A binder for this site on the YbaB/EbfC DNA-binding family protein from Actinoplanes must cover aliphatic and aromatic side chains spread across helices and loops, while accommodating the charged groups among them. All structures and binding effects described here are computed predictions, not measurements.

Target sequence: MTGSLLDPDSADSYLRNWQDRVDRAAADTKAMSDRLADLRVTATDDNNLVTVTIDTTGVLHEIHFEERIQRVAPGAVSRAVLAALHTARRAAAARSREIVTETVGDDSPAGRAVAERMEQQLTGSDDHA

Starting minibinder, 82 residues: DFEKFARKAFKKFSKKLKKLIKKREDPDFIAETFREFLKKNRKKSRKVGRGAELFFIILEALVAEFLEMFEEARRRRRRRRR

Predicted complex (target, then binder):
Amino acid sequence: MTGSLLDPDSADSYLRNWQDRVDRAAADTKAMSDRLADLRVTATDDNNLVTVTIDTTGVLHEIHFEERIQRVAPGAVSRAVLAALHTARRAAAARSREIVTETVGDDSPAGRAVAERMEQQLTGSDDHA
Amino acid sequence: DFEKFARKAFKKFSKKLKKLIKKREDPDFIAETFREFLKKNRKKSRKVGRGAELFFIILEALVAEFLEMFEEARRRRRRRRR
Repeated sequence: MTGSLLDPDSADSYLRNWQDRVDRAAADTKAMSDRLADLRVTATDDNNLVTVTIDTTGVLHEIHFEERIQRVAPGAVSRAVLAALHTARRAAAARSREIVTETVGDDSPAGRAVAERMEQQLTGSDDHA
Repeated sequence: DFEKFARKAFKKFSKKLKKLIKKREDPDFIAETFREFLKKNRKKSRKVGRGAELFFIILEALVAEFLEMFEEARRRRRRRRR
């Protein structure tokens, strides 16, 4: 681009370039959305009592309890479920960030904004407690 | 679907921006008008759904990059007049 954006004759070239970028971004967003929709993350608690599988929206798809929970206090099982979910959500955020990087790139403000939004959705941005 | 709808919205945005530039409207007014449009629509997109929000975030960032080029061109014009 050799002219100023403020020059009306040069503005058409800049706008055509941005139209092409928007079309590519729409295709990349579709690919990203499809991969995110297919992603499943499985995690366990530290004592291997509970295993959970979630998607990138945080929805629980599967939960498995080891038989030995029958000899564990119900409160400990509850804490194990929450611990497994916490681990799964952090892992899902990391995997979502990888998908965003592979589809829309991590070297642009757009890619960074999407990755931040996904992390907020999965972990709630816990850095202000 | 949302992808086609969002593309049409951006085309309308681009046509309006080109018209304002051809009319030689104040660059600061042009930039602020479109920044406010983006802020408003990003907040609305959060209520529609994840796909819509993600695509609108990308669209907003692309438009913001375009507007920064607009501001940079304005700064270069001022420096050349010294």

Each round changes binder residues in the parent sequence, the best design up to that point.

## Round 1: R50H/F55H

In helix 3, Arg50 hydrogen-bonds to target Thr56, and Phe55 rests against target Ala26 and Thr29. From what the model says, R50H/F55H likely has no effect on binding, and the parent sequence stays. His50 bonds to target Gln121 instead and His55 retains target Thr29, which may offset the lost contacts.

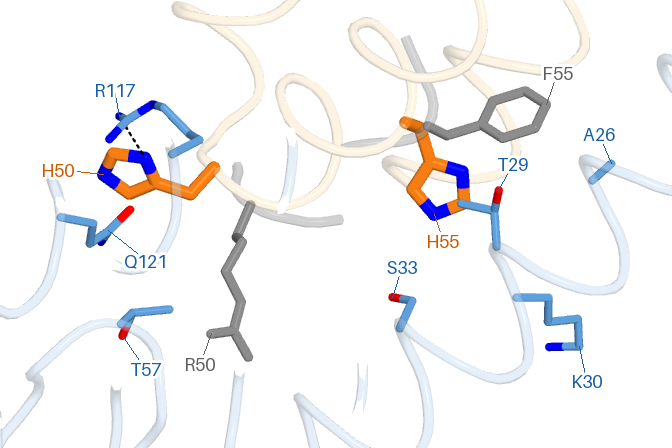
R50H/F55H near target Thr29 and Gln121, with old side chains gray, new ones orange and target residues blue. In every panel, a dashed line is a polar contact in that particular model; some don't hold up in repeat predictions, and the text doesn't count them.

## Round 2: K11S/I57V/R77I

Lys11 in helix 1 grazes target Gln19. In helix 3, Ile57 meets target Ala113, Val114 and Arg117, and Arg77 meets target Leu6. K11S/I57V/R77I is predicted to be affinity-neutral and is set aside. All three replacements keep the same partners, which probably explains the tolerance.

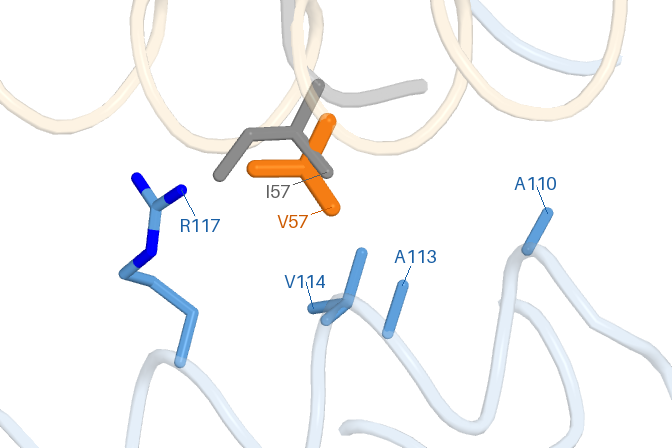
I57V beside target Ala113, Val114 and Arg117.

## Round 3: E3G/R77A

Glu3 in helix 1 skims target Ala26, Ala27 and Lys30, while Arg77 leans on target Leu6. E3G/R77A is computed to be binding-neutral and is not kept. Gly3 has no stable partner and Ala77 only brushes target Leu6, suggesting that neither original side chain contributes much.

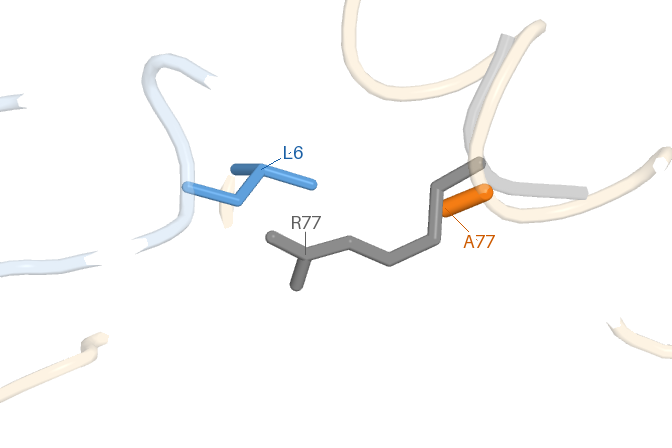
R77A near target Leu6, with the old binder overlaid on the new pose.

## Round 4: F55Y/L62K

Along helix 3, Phe55 covers target Ala26 and Thr29, and Leu62 covers target Trp18 and Val22. The F55Y/L62K variant's modelled affinity probably stays level with that of the parent sequence, which is retained. Tyr55 adds target Ala25, and Lys62 trades the leucine's packing for a backbone hydrogen bond with target Arg21. Gains and losses may cancel.

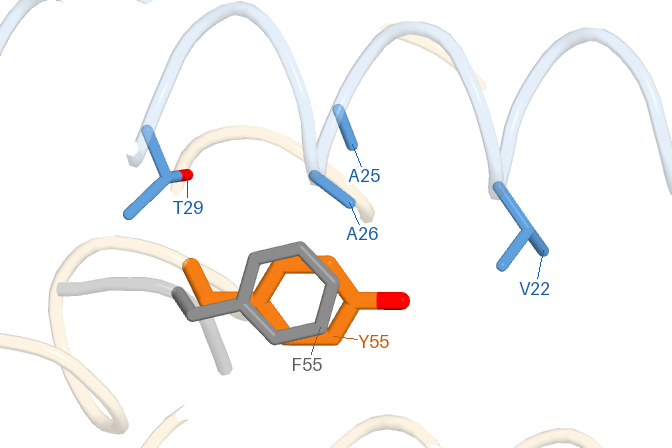
F55Y beside target Ala25, Ala26 and Thr29.

## Round 5: L62Y/R76E

Leu62 sits against target Trp18 and Val22, whereas Arg76, further along helix 3, has no steady partner. Following L62Y/R76E, the binder is predicted to bind far more strongly, and both changes enter the parent sequence.

Tyr62 lies against target Arg24 and Ala25, hydrogen-bonds to target Asp28 and makes a backbone hydrogen bond with target Arg21. Glu76 remains off the interface. A ring offering both broad packing and a polar tip plausibly suits this mixed surface, although its effect is not separated from the charge reversal at position 76.

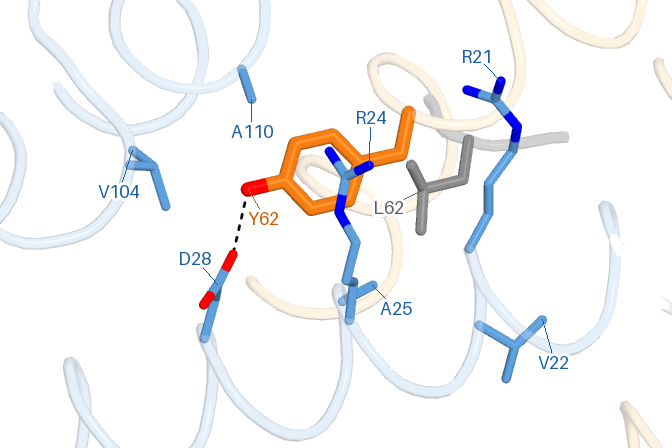
L62Y among target Arg21, Arg24, Ala25 and Asp28.

## Round 6: L54V/L59Y

In helix 3, Leu54 contacts target Met32 and Met118, and Leu59 contacts target Trp18, Val22 and Ala25. In the calculations, L54V/L59Y appears to compromise binding severely and is discarded. No reliable bound arrangement emerges, so contacts cannot explain the result. Valine may fall short of the methionines, or tyrosine may crowd the tryptophan.

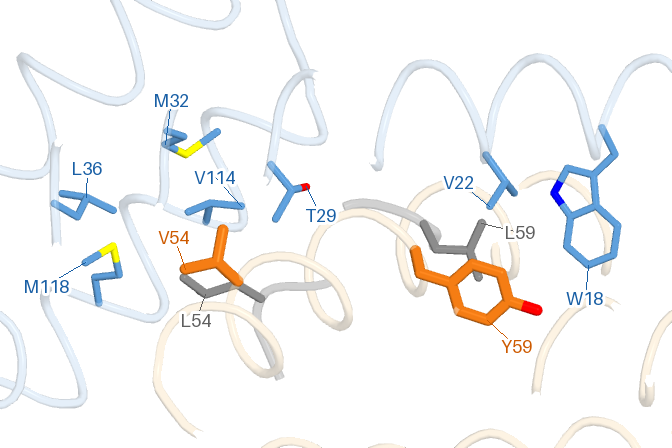
L54V/L59Y with target Trp18, Val22, Met32 and Met118.

## Round 7: F10I/F13A/K18R

In helix 1, Phe10 touches target Trp18, Gln19 and Val22, Phe13 touches target Trp18, and Lys18 touches target Leu15. According to the model, F10I/F13A/K18R likely enhances binding, and all three changes are carried forward.

Ile10 keeps target Val22, Ala13 scarcely reaches target Trp18, and Arg18 adds a salt bridge to target Asp12. The charge pair and reduced bulk around the tryptophan could each help, but neither is tested alone.

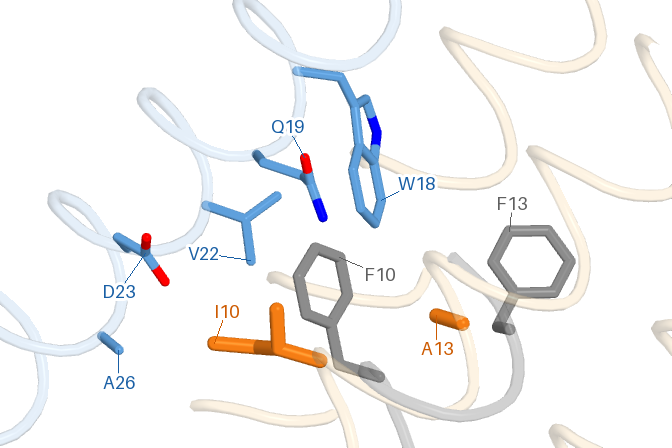
F10I/F13A near target Trp18, Gln19 and Val22.

## Round 8: G51A/I58V

In helix 3, Gly51 lightly touches target Thr29 and Ser33, and Ile58 presses on target Ala110 and Val114. In the modelled complex, G51A/I58V is affinity-enhancing, and the variant becomes the parent sequence.

Ala51 still makes only glancing contact, and Val58 keeps target Ala110 but loses target Val114. The contacts offer no clear explanation. Alanine may steady the helix, and the smaller valine may let it settle more comfortably.

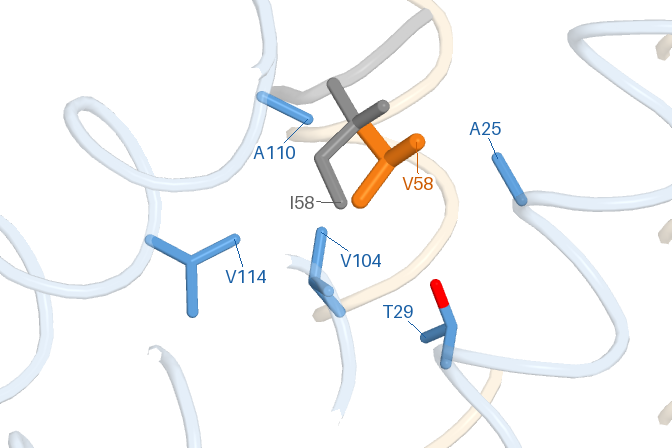
I58V near target Ala110 and Val114.

## Round 9: F2Y/R77E

Phe2 in helix 1 lies on target Ala26 and Lys30, and Arg77 on target Leu6. F2Y/R77E is binding-neutral in the prediction and is not adopted. Both positions keep their partners, and Tyr2 adds a hydrogen bond to the backbone of target Ala26, which perhaps only repays the cost of displacing water.

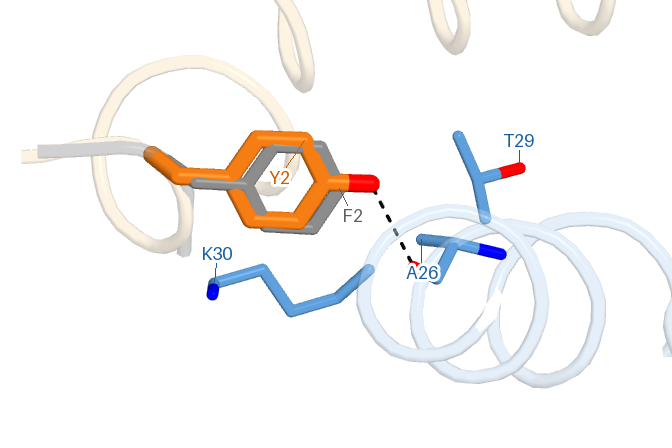
F2Y beside target Ala26 and Lys30.

## Round 10: I10Q/V58I/E76R

Ile10 contacts target Gln19, Val22 and Asp23, Val58 contacts target Ala110, and Glu76 has no stable partner. The I10Q/V58I/E76R variant's computed affinity probably sinks below that of the parent sequence, so it is dropped. Gln10 hydrogen-bonds to target Asp23 and Ile58 regains target Val114, but binder Arg18 loses its salt bridge. That loss, a polar group beside target Val22, or either reversion could be responsible.

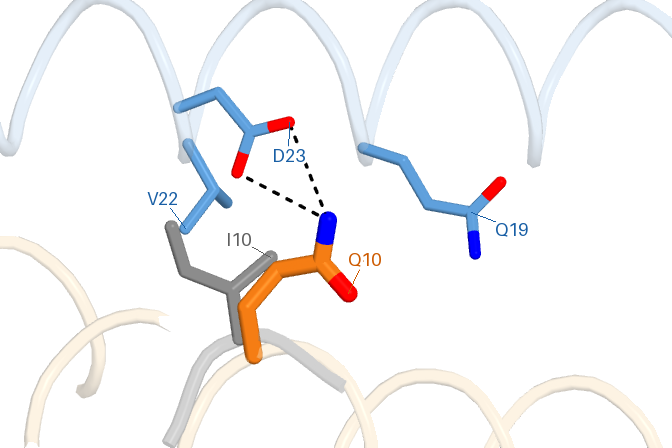
I10Q beside target Gln19, Val22 and Asp23.

## Round 11: I57V/A61W

Ile57 rests on target Ala113, Val114 and Arg117, and Ala61, one turn along, on target Ala110. Following I57V/A61W, the binder is expected to bind about as strongly as before, and the parent sequence stands. Val57 keeps its partners and Trp61 adds target Pro109, suggesting an edge that accepts bulk without rewarding it.

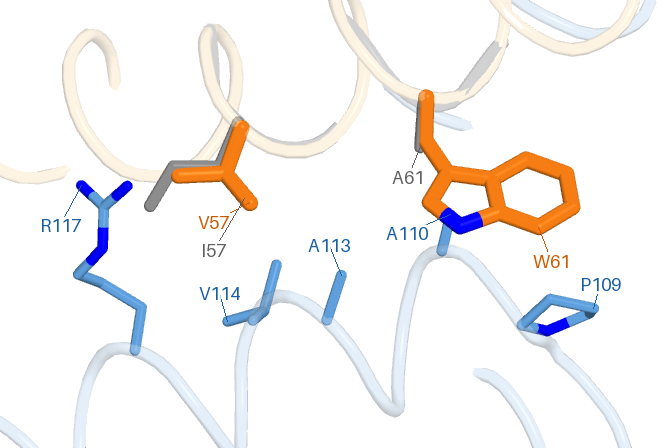
I57V/A61W near target Pro109, Ala110, Val114 and Arg117.

## Round 12: L17F/L59R

Leu17 in helix 1 and Leu59 in helix 3 both touch target Trp18, and the former also meets target Leu15. In the model, L17F/L59R appears to compromise binding greatly and is rejected. The binder cannot be placed with confidence, leaving no contacts to interpret. Together with round 6, this suggests that position 59 tolerates large polar side chains poorly, although both variants carry a second change.

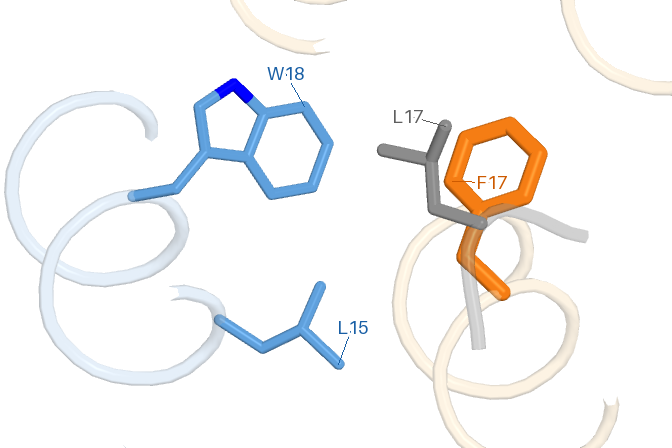
L17F with target Leu15 and Trp18.

## Round 13: S14Q/R50T/Y62R

Ser14 in helix 1 hydrogen-bonds to target Gln19, and Arg50 to target Thr56. Tyr62 now spans target Trp18, Arg21, Val22, Ala25 and Ala110. The model indicates that S14Q/R50T/Y62R likely diminishes binding sharply, and it is not kept. Gln14 touches target Gln19 without the hydrogen bond, while Thr50 and Arg62 hardly reach the target. Lost aromatic packing is a plausible cause, though the lost hydrogen bonds may contribute.

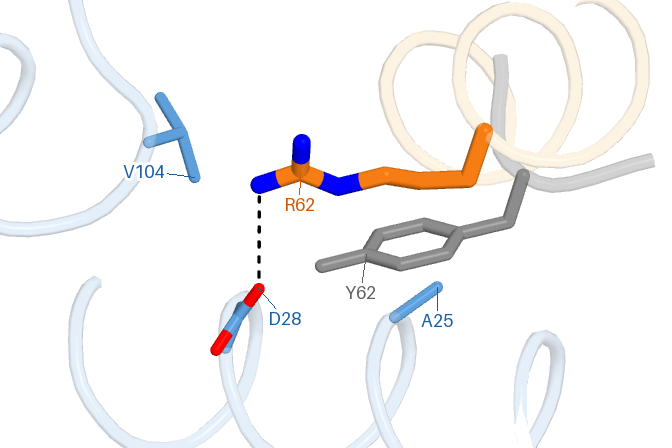
Y62R near target Ala25, Asp28 and Val104, with the old binder overlaid on the new pose.

## Round 14: V58I/R77E

Val58 sits against target Ala110, and Arg77 against target Leu6. V58I/R77E is predicted to be affinity-reducing and is discarded. Ile58 adds target Thr29 and Val114, and Glu77 keeps target Leu6. Because R77E is tolerated in round 9 and V58I also accompanies the decline in round 10, the extra bulk at position 58 is the likelier cause.

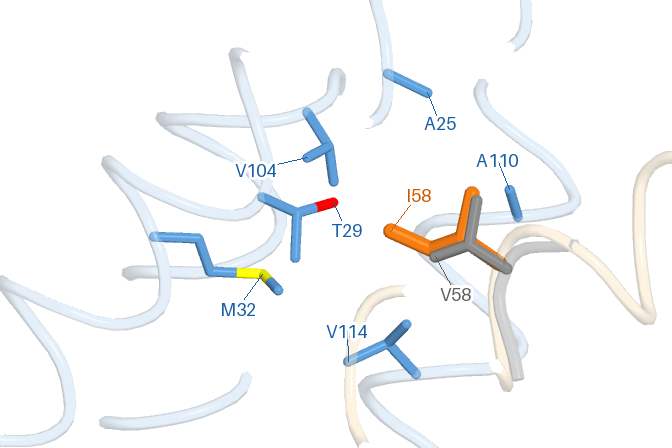
V58I among target Thr29, Ala110 and Val114.

## Round 15: F2Y/R50P/A51P

Phe2 contacts target Ala26 and Lys30, Arg50 engages target Thr56, Thr57 and Met118, and Ala51 grazes target Thr29, Lys30 and Ser33. F2Y/R50P/A51P is modelled as binding-neutral, leaving the parent sequence in place. Pro50 gives up the arginine's hydrogen bonds, Pro51 settles against target Lys30 and Ser33, and Tyr2 again bonds to target Ala26. The new contacts may compensate, or those of Arg50 may matter little.

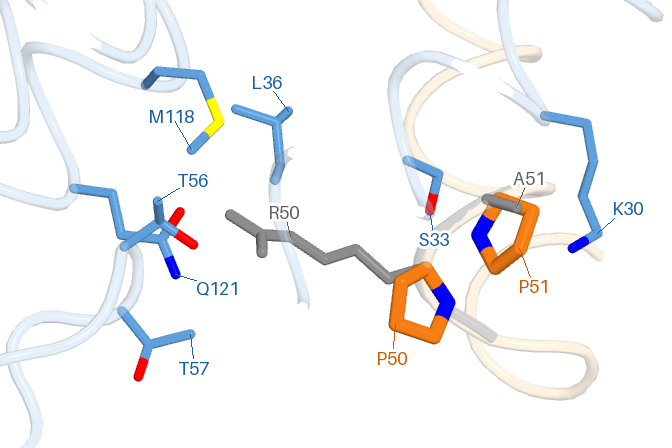
R50P/A51P near target Lys30, Ser33 and Thr56.

## Round 16: S14Y/F55M/M69R

Ser14 hydrogen-bonds to target Gln19, Phe55 covers target Val22, Ala26 and Thr29, and Met69 in helix 3 brushes target Leu5. The S14Y/F55M/M69R variant's predicted affinity probably falls below that of the parent sequence, and it is dropped. Tyr14 exchanges the hydrogen bond for packing against target Leu15 and Gln19, and Met55 loses target Val22. These losses may outweigh a new hydrogen bond from Arg69 to target Tyr14.

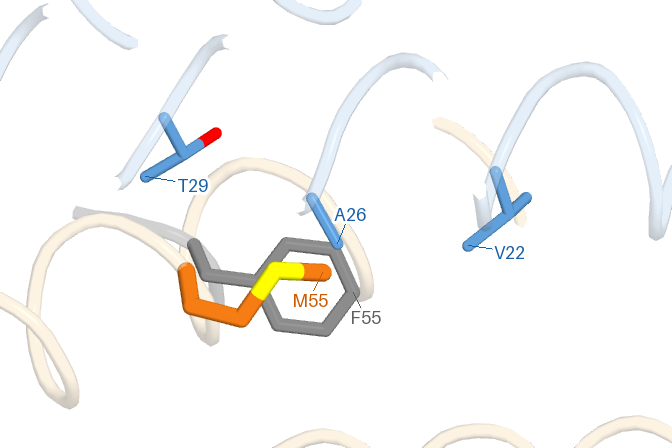
F55M beside target Val22, Ala26 and Thr29.

## The resulting design

The best design is the round 8 variant, which carries F10I/F13A/K18R/G51A/I58V/L62Y/R76E. It is predicted to bind far more strongly than the starting design, through a confidently modelled interface.

Final sequence: DFEKFARKAIKKASKKLRKLIKKREDPDFIAETFREFLKKNRKKSRKVGRAAELFFIVLEAYVAEFLEMFEEARRERRRRRR

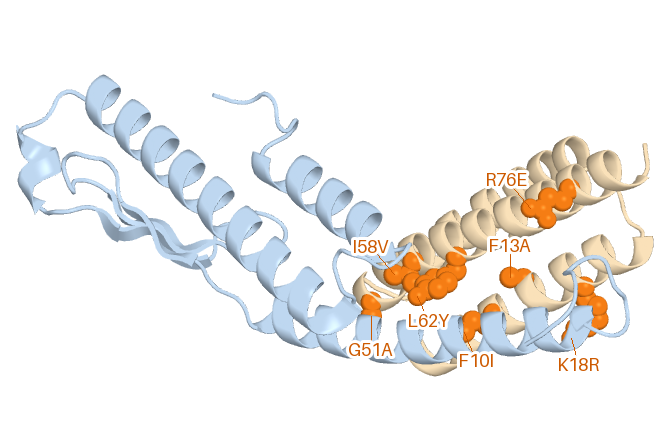
The final complex, with the target pale blue, the binder pale orange and side chains that differ from the start as orange spheres.

## What the target wants

The predictions favor a nonpolar face around target Leu15, Trp18 and Val22, built from binder Ile10, Leu17, Phe55, Leu59, Val63 and Phe66. They favor tyrosine at binder position 62, reaching from that patch to target Ala110, and valine over isoleucine at 58. Binder Leu54 and Ile57 extend the face to target Met32 and Val114, and binder Phe70 covers target Leu5 and Leu6. At the rim, the favored design pairs Ser14 with target Gln19 and Arg18 with target Asp12.

Binder positions 2, 50, 57, 61 and 77 accept substitutions with little predicted effect, and extra contacts alone do not ensure a gain. Because changes are tested in groups, individual roles remain inferences. With that limit, the predictions argue against large or charged replacements in the leucine set at 17, 54 and 59, especially beside target Trp18, and against enlarging Ser14 or giving up the ring at 62.